Client: A phenylalanine on one of the target's strands lies among the residues that my 65-residue minibinder covers. The target is a YagK/YfjJ domain-containing protein from Enterobacterales.

Its sequence is: MSSNYYVSMASSFFSCRNKVGFYKYQDHVVPVYEWGDMSIYPVKKIMDSFMGVVCESFSRTSRVMMARFDLRVKEYNENNSVISNFIKLLRKKINQYSQAGVLHLVWVREQNKSPRQHYHAAIFTDGHVICHPTNLLKLIEECWITTTGGSLSIPKNCYYDCKRGDGNQVGKMIYRLSYMAKNITKRRFNRNARRFSIARICKKHGRPALTLSTITNHNFNK

The starting binder is: MVPNIFFDQILNYIRRRVEEAAKKGDKEEIKRILKRVAELGKLFDKDKEAAKKIKELYKEVAKAL

Computed backbone of the complex, before any changes:
């Protein structure tokens, strides 16, 4: 594979060319995508839910890998049964392979000016078990094609491998997620379909999610 | 309070955006940034050290207007 899913740059993502805003979660600010005169910004309900997934994922493992992917359908669907059916098959395949490493899948539904809906998605794994997205993305693609006949595409800079306590790594992951949570849909919402969802793949463990402070600061001791 | 790695980075980013906007003469952008800094100040009004830094930034942005 000639494409590199791994983001290895150590440079500041707060360069002047990036559209960076701030978003308060808990008692901290995090960097988020923002563009123009506030015409594009993260939707609170979606962004808070995604932050919850980040914090919960780090409660399970000290190393979290996140991979971004996009899903396209062959035909317009009024509801979200296509992605629900896909997730059902994906869960079945993950269980069949004795997986353990896949934690969460999140998605948002968008259409913009297209005649068909599409889904922006991210999958979270225990990086000690699944540290490279290639095989997981192949499985995801197979499941999507099988259930929908549609297609999967992999956006640029799609892979984030983050250690608990490394704020730069976690900040880049959060920034990427904030773009998924954006408000760019100017069209009337489809009342028959949720705009976003979170699918927990791993078993519930009952422990509270870690705080943002803990996952971004090596010096935090409990 | 545990330090937030992003706080100072965000303040420095705002300074760079104000400098860029001032060079272009884009006063509408500077006004938008000023409102954003005030909003940031409200979020941290109970953190005396953060509030001090945000207040100083507010004054800096206002001078560029």
């Amino acid at each position: 594979m000639s494409s590199n899913y791994y983001v290895s740059m150590a440079s500041s993502f707060f360069s002047c060319r990036n559209k960076v805003g701030f978003y308060k979660y808990q008692d901290h600010v995090v960097p988020v995508y923002e563009w123009g005169d506030m015409s594009i910004y993260p939707v609170k309900k979606i962004m808070d839910s995604f932050m919850g997934v980040v914090c919960e994922s780090f409660s399970r493992t000290s190393r979290v890998m996140m991979a971004r992917f996009d899903l396209r359908v062959k035909e317009y669907n009024e509801n979200n049964s296509v992605i629900s059916n896909f997730i059902k098959l994906l869960r079945k395949k993950i269980n069949q392979y004795s997986q353990a490493g896949v934690l969460h899948l999140v998605w948002v539904r968008e259409q913009n000016k297209s005649p068909r809906q599409h889904y922006h998605a991210a999958i979270f794994t225990d990086g000690h078990v699944i540290c490279h997205p290639t095989n997981l993305l192949k499985l995801i693609e197979e499941c999507w094609i099988t259930t929908t006949g549609g297609s999967l595409s992999i956006p640029k800079n799609c892979y984030y491998d983050c250690k608990r306590g490394d704020g730069n790594q976690v900040g880049k992951m959060i920034y990427r997620l904030s773009y998924m949570a954006k408000n760019i849909t100017k069209r009337r919402f489809n009342r028959n379909a949720r705009r976003f969802s979170i699918a927990r793949i791993c078993k519930k463990h009952g422990r509270p999610a870690l705080t943002l402070s803990t996952i971004t600061n090596h010096n935090f001791n409990k | 309070m545990v330090p937030n790695i992003f706080f100072d980075q965000i303040l420095n980013y705002i300074r760079r955006r104000v400098e860029e906007a001032a060079k272009k003469g884009d006063k509408e952008e500077i006004k938008r940034i000023l409102k954003r800094v005030a909003e940031l100040g409200k979020l941290f009004d109970k953190d005396k050290e953060a509030a001090k830094k945000i207040k100083e930034l507010y004054k800096e942005v206002a001078k560029a207007l």

How do they fit together?

Consultant: Every structure and outcome here is a computational prediction, with no assay behind it. That phenylalanine, target Phe22, meets Ile10 from the binder's first helix and Arg36, Leu40 and Leu43 from its second. Binder Phe6 nestles between the target strand carrying Val29 to Pro31 and the target's helical residues Gly167, Gly171 and Thr216.

Client: Does Arg36Val in the binder weaken binding?

Consultant: Yes, it is predicted to. The arginine lies against target Phe22 and Met38 and forms a salt bridge with target Glu34. Valine has neither the reach nor the charge, which may be why this design has no reliable docking arrangement. The starting binder remains the parent sequence.

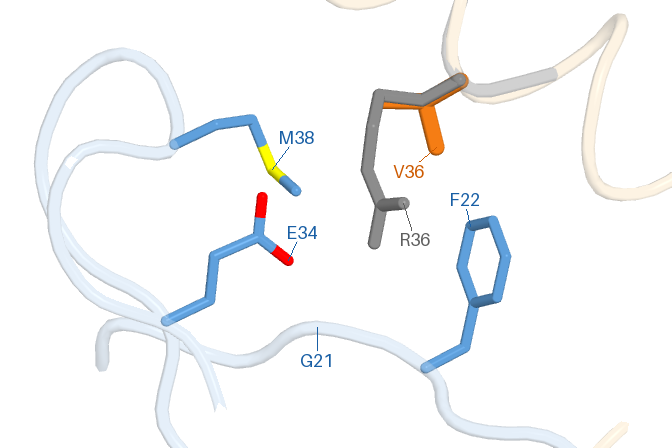
Arg36Val laid onto the parent's pose near target Phe22, Glu34 and Met38, with the old side chain gray, the new one orange and target residues blue. Dashes in these pictures mark polar contacts in a single prediction; some don't hold up in repeat predictions, and the text doesn't count them.

Client: True or false: Val2Ala + Ile5Thr + Ile10Asn + Tyr13Phe would boost affinity.

Consultant: False; predicted affinity goes down, and the binder's placement becomes uncertain. Ile10Asn puts a polar amide where a hydrocarbon covers target Phe22 and Val29. Tyr13Phe removes the hydroxyl from a residue that hydrogen-bonds to the backbone of target Asn18 and Val20. Either could hurt, but their effects can't be separated from those of the two loop mutations.

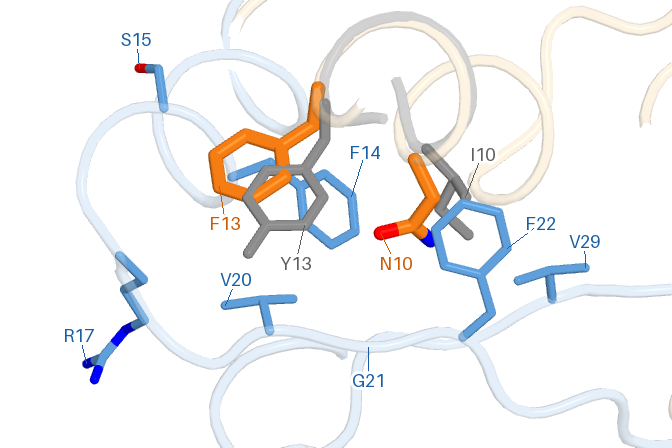
Ile10Asn and Tyr13Phe with target Phe14, Val20, Phe22 and Val29.

Client: Is Phe7Asn harmful or helpful?

Consultant: Harmful, according to the prediction, which yields no dependable complex. Binder Phe7 only grazes target Val29, so its contacts explain little. The ring may support the binder's own fold, or asparagine may suit the first helix poorly.

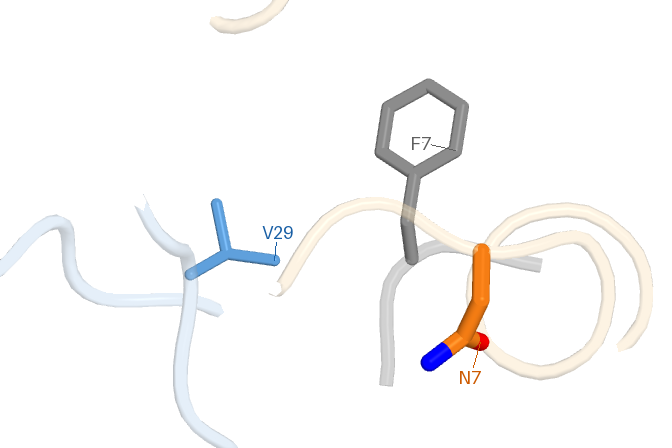
Phe7Asn laid onto the parent's pose beside target Val29.

Client: Does Arg36Asn weaken binding?

Consultant: Yes, in the model it does, and the bound arrangement is unresolved. Asparagine can form hydrogen bonds, but it is short and neutral. Taken with the valine result, this suggests that the patch around target Glu34 and Met38 needs arginine's length, its charge or both.

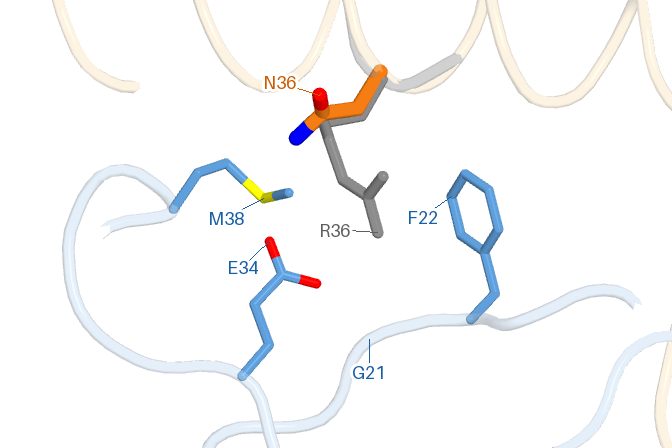
Arg36Asn laid onto the parent's pose near target Phe22, Glu34 and Met38.

Client: True or false: Met1Leu + Pro3Ser + Ile5Val + Leu40Met would raise affinity.

Consultant: False; computed affinity stays about level, so the parent sequence stands. In the binder's opening loop, the backbone hydrogen bond to target Asn217 passes from position 3 to position 5, while Leu1 merely brushes target Asp27. Binder Met40 rests on target Phe22 as leucine does, plausibly because both are flexible and hydrophobic. Elsewhere, packing gains and losses seem to cancel.

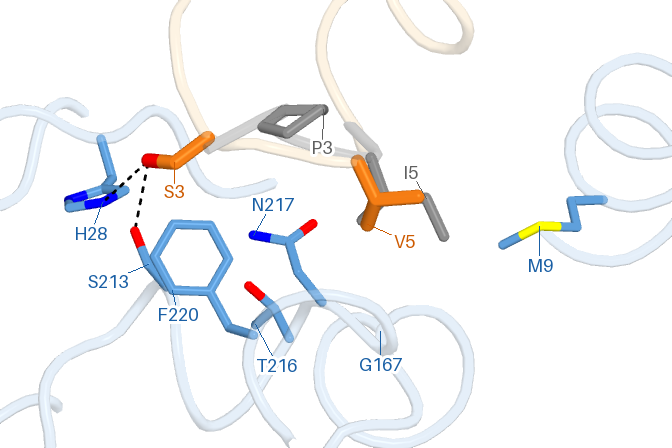
Ile5Val and Pro3Ser with target His28, Gly167, Thr216 and Asn217.

Client: Is Asn4Ser + Ile5Thr + Phe6Tyr + Arg16Leu harmful or helpful?

Consultant: Harmful, the model suggests, with no trustworthy pose to inspect. In the parent, Asn4 hydrogen-bonds to the backbone of target Val29, Arg16 does the same at target Phe14, and Ile5 and Phe6 both lean on target Gly167. With so many attachments altered together, no single mutation can take the blame.

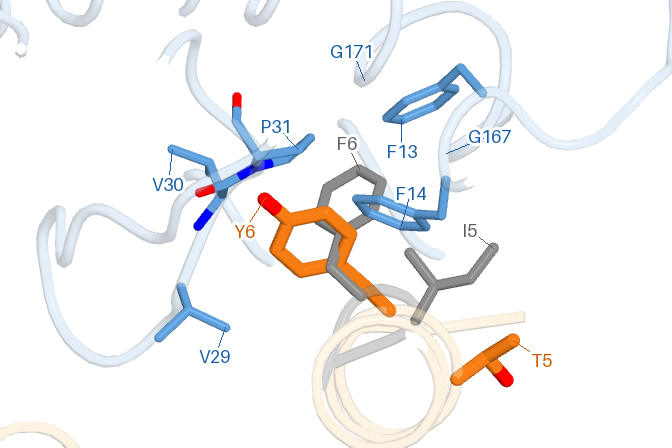
Phe6Tyr and Ile5Thr laid onto the parent's pose near target Val29, Pro31, Gly167 and Gly171.

Client: Does Glu20Gln weaken binding?

Consultant: No, it strengthens predicted binding, and this design becomes the parent sequence. The glutamate, in the first helix, hardly reaches target Cys16, and the glutamine has no lasting partner. However, binder Arg17 no longer sits close to the like-charged target Lys19. Relief of that repulsion is a possible, indirect explanation.

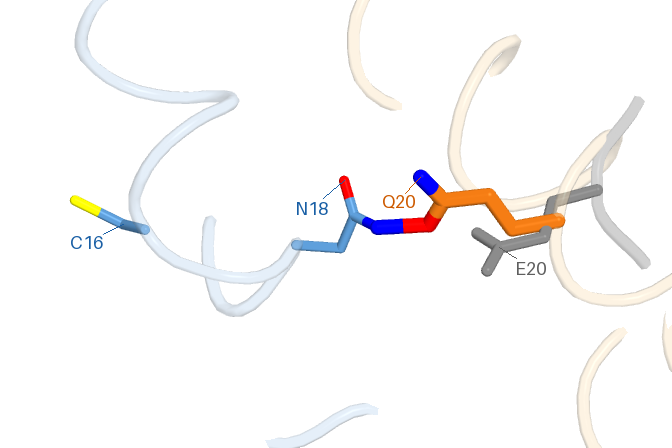
Glu20Gln with target Cys16 and Asn18.

Client: True or false: Arg17Tyr would boost affinity.

Consultant: False; modelled affinity is about the same. The arginine only skims target Val20, whereas the tyrosine settles against target Cys16 and Lys19. The binder also shifts, bringing its Phe6 against target Ile174 and its Gln9 against target Phe13. These extra contacts bring no evident benefit, and the mutation is not kept.

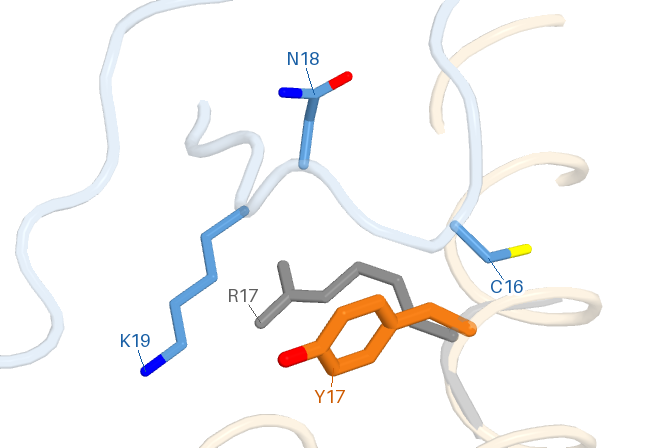
Arg17Tyr with target Cys16, Asn18 and Lys19, the old binder laid onto the new pose.

Client: Is Val2Leu + Phe6Gln + Arg16Ser + Arg17Met harmful or helpful?

Consultant: Very harmful, by prediction, and the binder finds no convincing position. Binder residues 2, 16 and 17 have little or no target contact in the parent, while Phe6 fills the pocket between target Pro31 and Gly171. Trading that ring for a flexible polar chain is the likeliest cause, though this design doesn't isolate it.

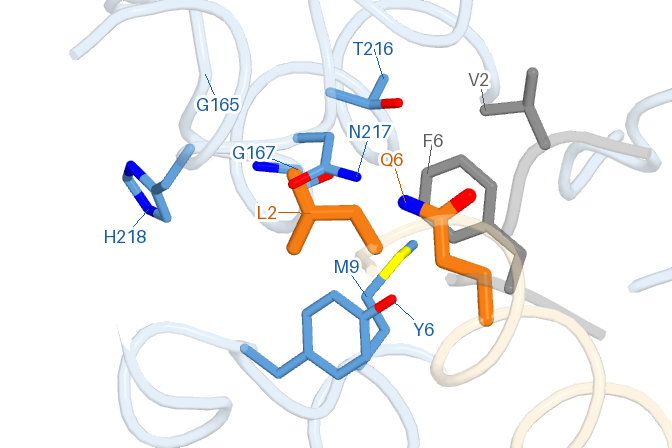
Phe6Gln and Val2Leu laid onto the parent's pose near target Gly167, Thr216 and Asn217.

Client: Does Leu43Ala weaken binding?

Consultant: Yes, it is expected to. Alanine keeps the backbone hydrogen bond to target Lys24 but loses leucine's packing against that residue and target Phe22. Binder Phe44 picks up contact with the lysine, apparently too little to replace the missing hydrophobic bulk.

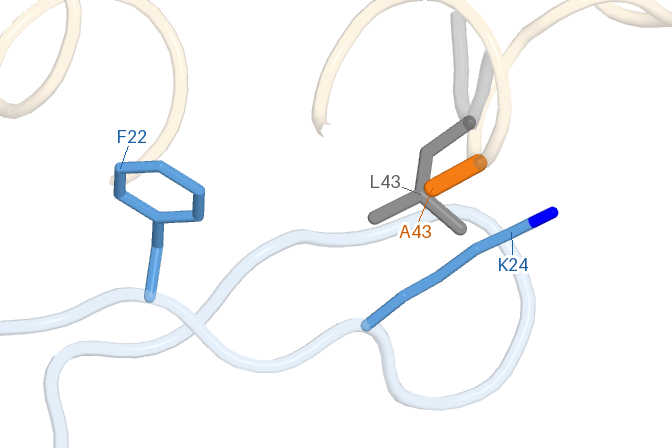
Leu43Ala with target Phe22 and Lys24.

Client: True or false: Ile14Tyr would increase affinity.

Consultant: True, predicted affinity goes up sharply. The isoleucine, in the first helix, makes no consistent contact with the target, but the longer tyrosine reaches target Phe22. Packing between the two aromatic side chains probably accounts for the gain, even though binder Phe6 loses touch with target Val29. This is the new parent sequence.

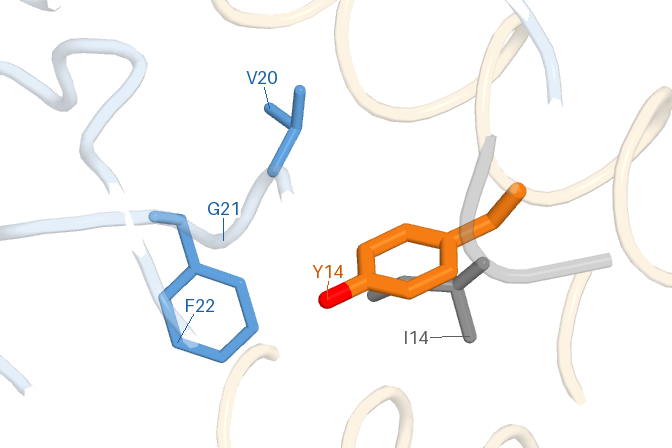
Ile14Tyr with target Val20, Gly21 and Phe22.

Client: Is Leu40Lys harmful or helpful?

Consultant: Severely harmful in the prediction, which leaves the complex undefined. Binder Leu40 covers target Phe22, and lysine would bring a charge into that greasy contact. Since methionine is tolerated there in an earlier combination, the cost of burying a charge is a reasonable explanation. Leucine stays.

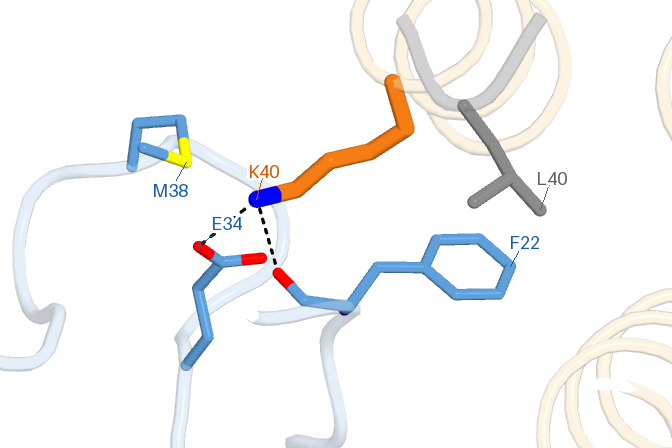
Leu40Lys with target Phe22, Glu34 and Met38.

Client: Does Asn4Asp + Phe6Tyr + Gln20Glu + Glu39Arg weaken binding?

Consultant: No, computed binding is stronger, and all four mutations enter the parent sequence. Binder Tyr6 keeps the ring's packing, regains target Val29 and adds hydrogen bonds to the backbone of target Gly167 and Gly171. Glycines leave their backbone accessible, which suits a hydroxyl at the tip of a ring. Binder Asp4 preserves the contacts with target His28 and Val29, Glu20 lies on target Cys16 as glutamine does in the preceding parent, and Arg39 scarcely meets target Phe22.

Elsewhere, binder Tyr14 gains a hydrogen bond and Arg17 a salt bridge, both to target Glu34, while binder Arg36 leaves target Phe22. The credit belongs to the set: Phe6Tyr also appears in a losing design, and Gln20Glu reverses an earlier gain, so context probably matters.

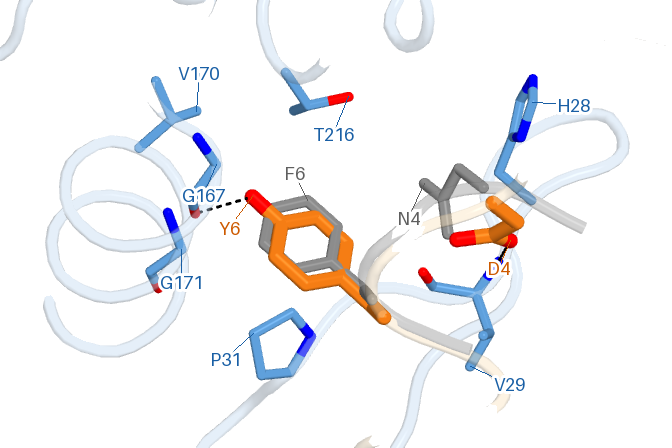
Phe6Tyr and Asn4Asp with target His28, Val29, Pro31, Gly167 and Gly171.

Client: True or false: Phe7Val + Arg36Ile + Leu40Phe + Leu43Thr would boost affinity.

Consultant: False; predicted affinity falls steeply, and no credible pose emerges. Isoleucine cannot reproduce arginine's salt bridge to target Glu34 or its hydrogen bond to the backbone of target Trp35. Both leucines over target Phe22 change shape too, and the binder loses the Phe7 ring that now rests on target Val29. Any of these could contribute.

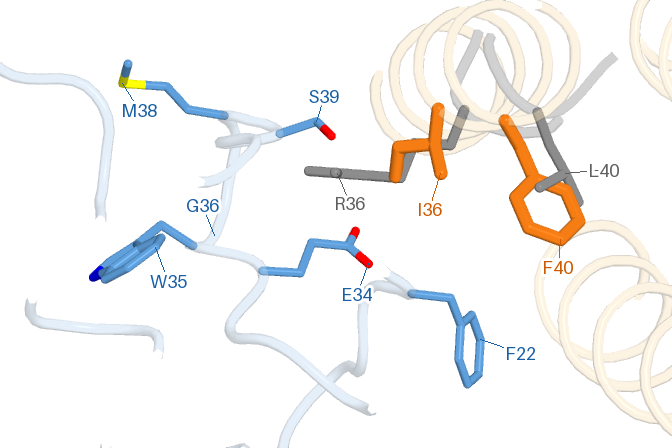
Arg36Ile and Leu40Phe with target Phe22, Glu34, Trp35 and Met38.

Client: Is Asp47Glu harmful or helpful?

Consultant: Harmful, as modelled, so it is dropped. The aspartate sits in a binder loop without a regular target partner. The longer glutamate forms a salt bridge with target Lys24 but also approaches the negative target Asp27. That repulsion, along with packing lost elsewhere at target Cys16 and Phe220, may outweigh the new bridge.

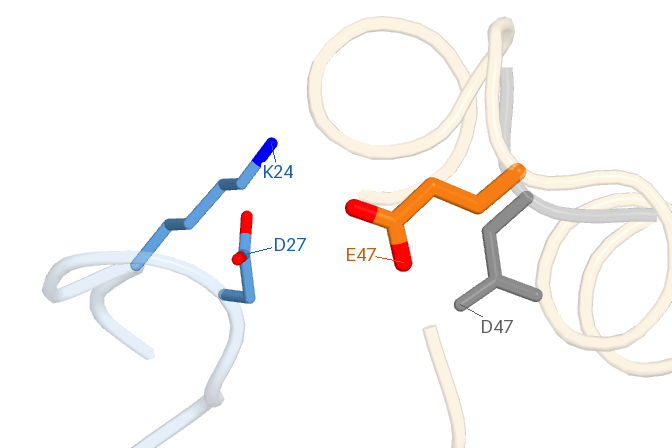
Asp47Glu with target Lys24 and Asp27.

Client: Which design comes out best overall?

Consultant: The one carrying Asn4Asp + Phe6Tyr + Ile14Tyr + Glu39Arg, with position 20 back at its original glutamate. It is predicted to bind far better than the start, with a confidently modelled interface.

Its sequence is: MVPDIYFDQILNYYRRRVEEAAKKGDKEEIKRILKRVARLGKLFDKDKEAAKKIKELYKEVAKAL

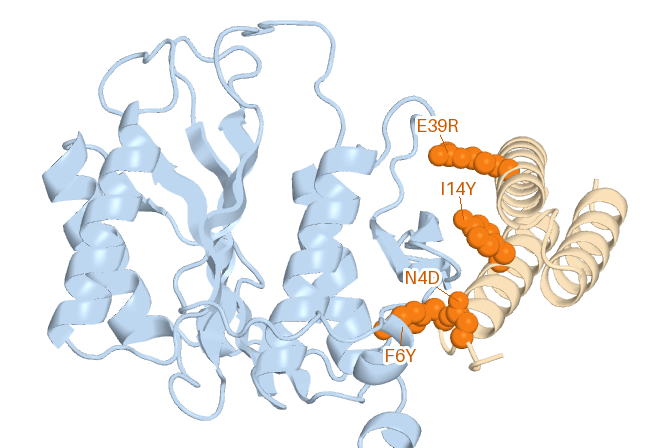
The whole final complex, with the target pale blue, the binder pale orange and side chains that differ from the start as orange spheres.

Client: What does this target want from a binder?

Consultant: The predictions favor a hydrophobic enclosure around target Phe22, built from binder Ile10, Leu40 and Leu43 together with Tyr14, the clearest single gain. They favor an aromatic ring at binder position 6, where tyrosine can also bond to the backbone of target Gly167 and Gly171, and a long, positive arginine at position 36 facing target Glu34. The best design also keeps binder Phe7, along with the hydrogen bonds from binder positions 4, 13 and 16 to the target's backbone.

They disfavor putting a charge at position 40, trimming Leu43, shortening Arg36 or replacing the rings at positions 6 and 7 with polar amides, although position 6 is only changed in combinations. Extra contacts at the rim deserve caution, especially an acid that reaches target Lys24 at the price of approaching target Asp27.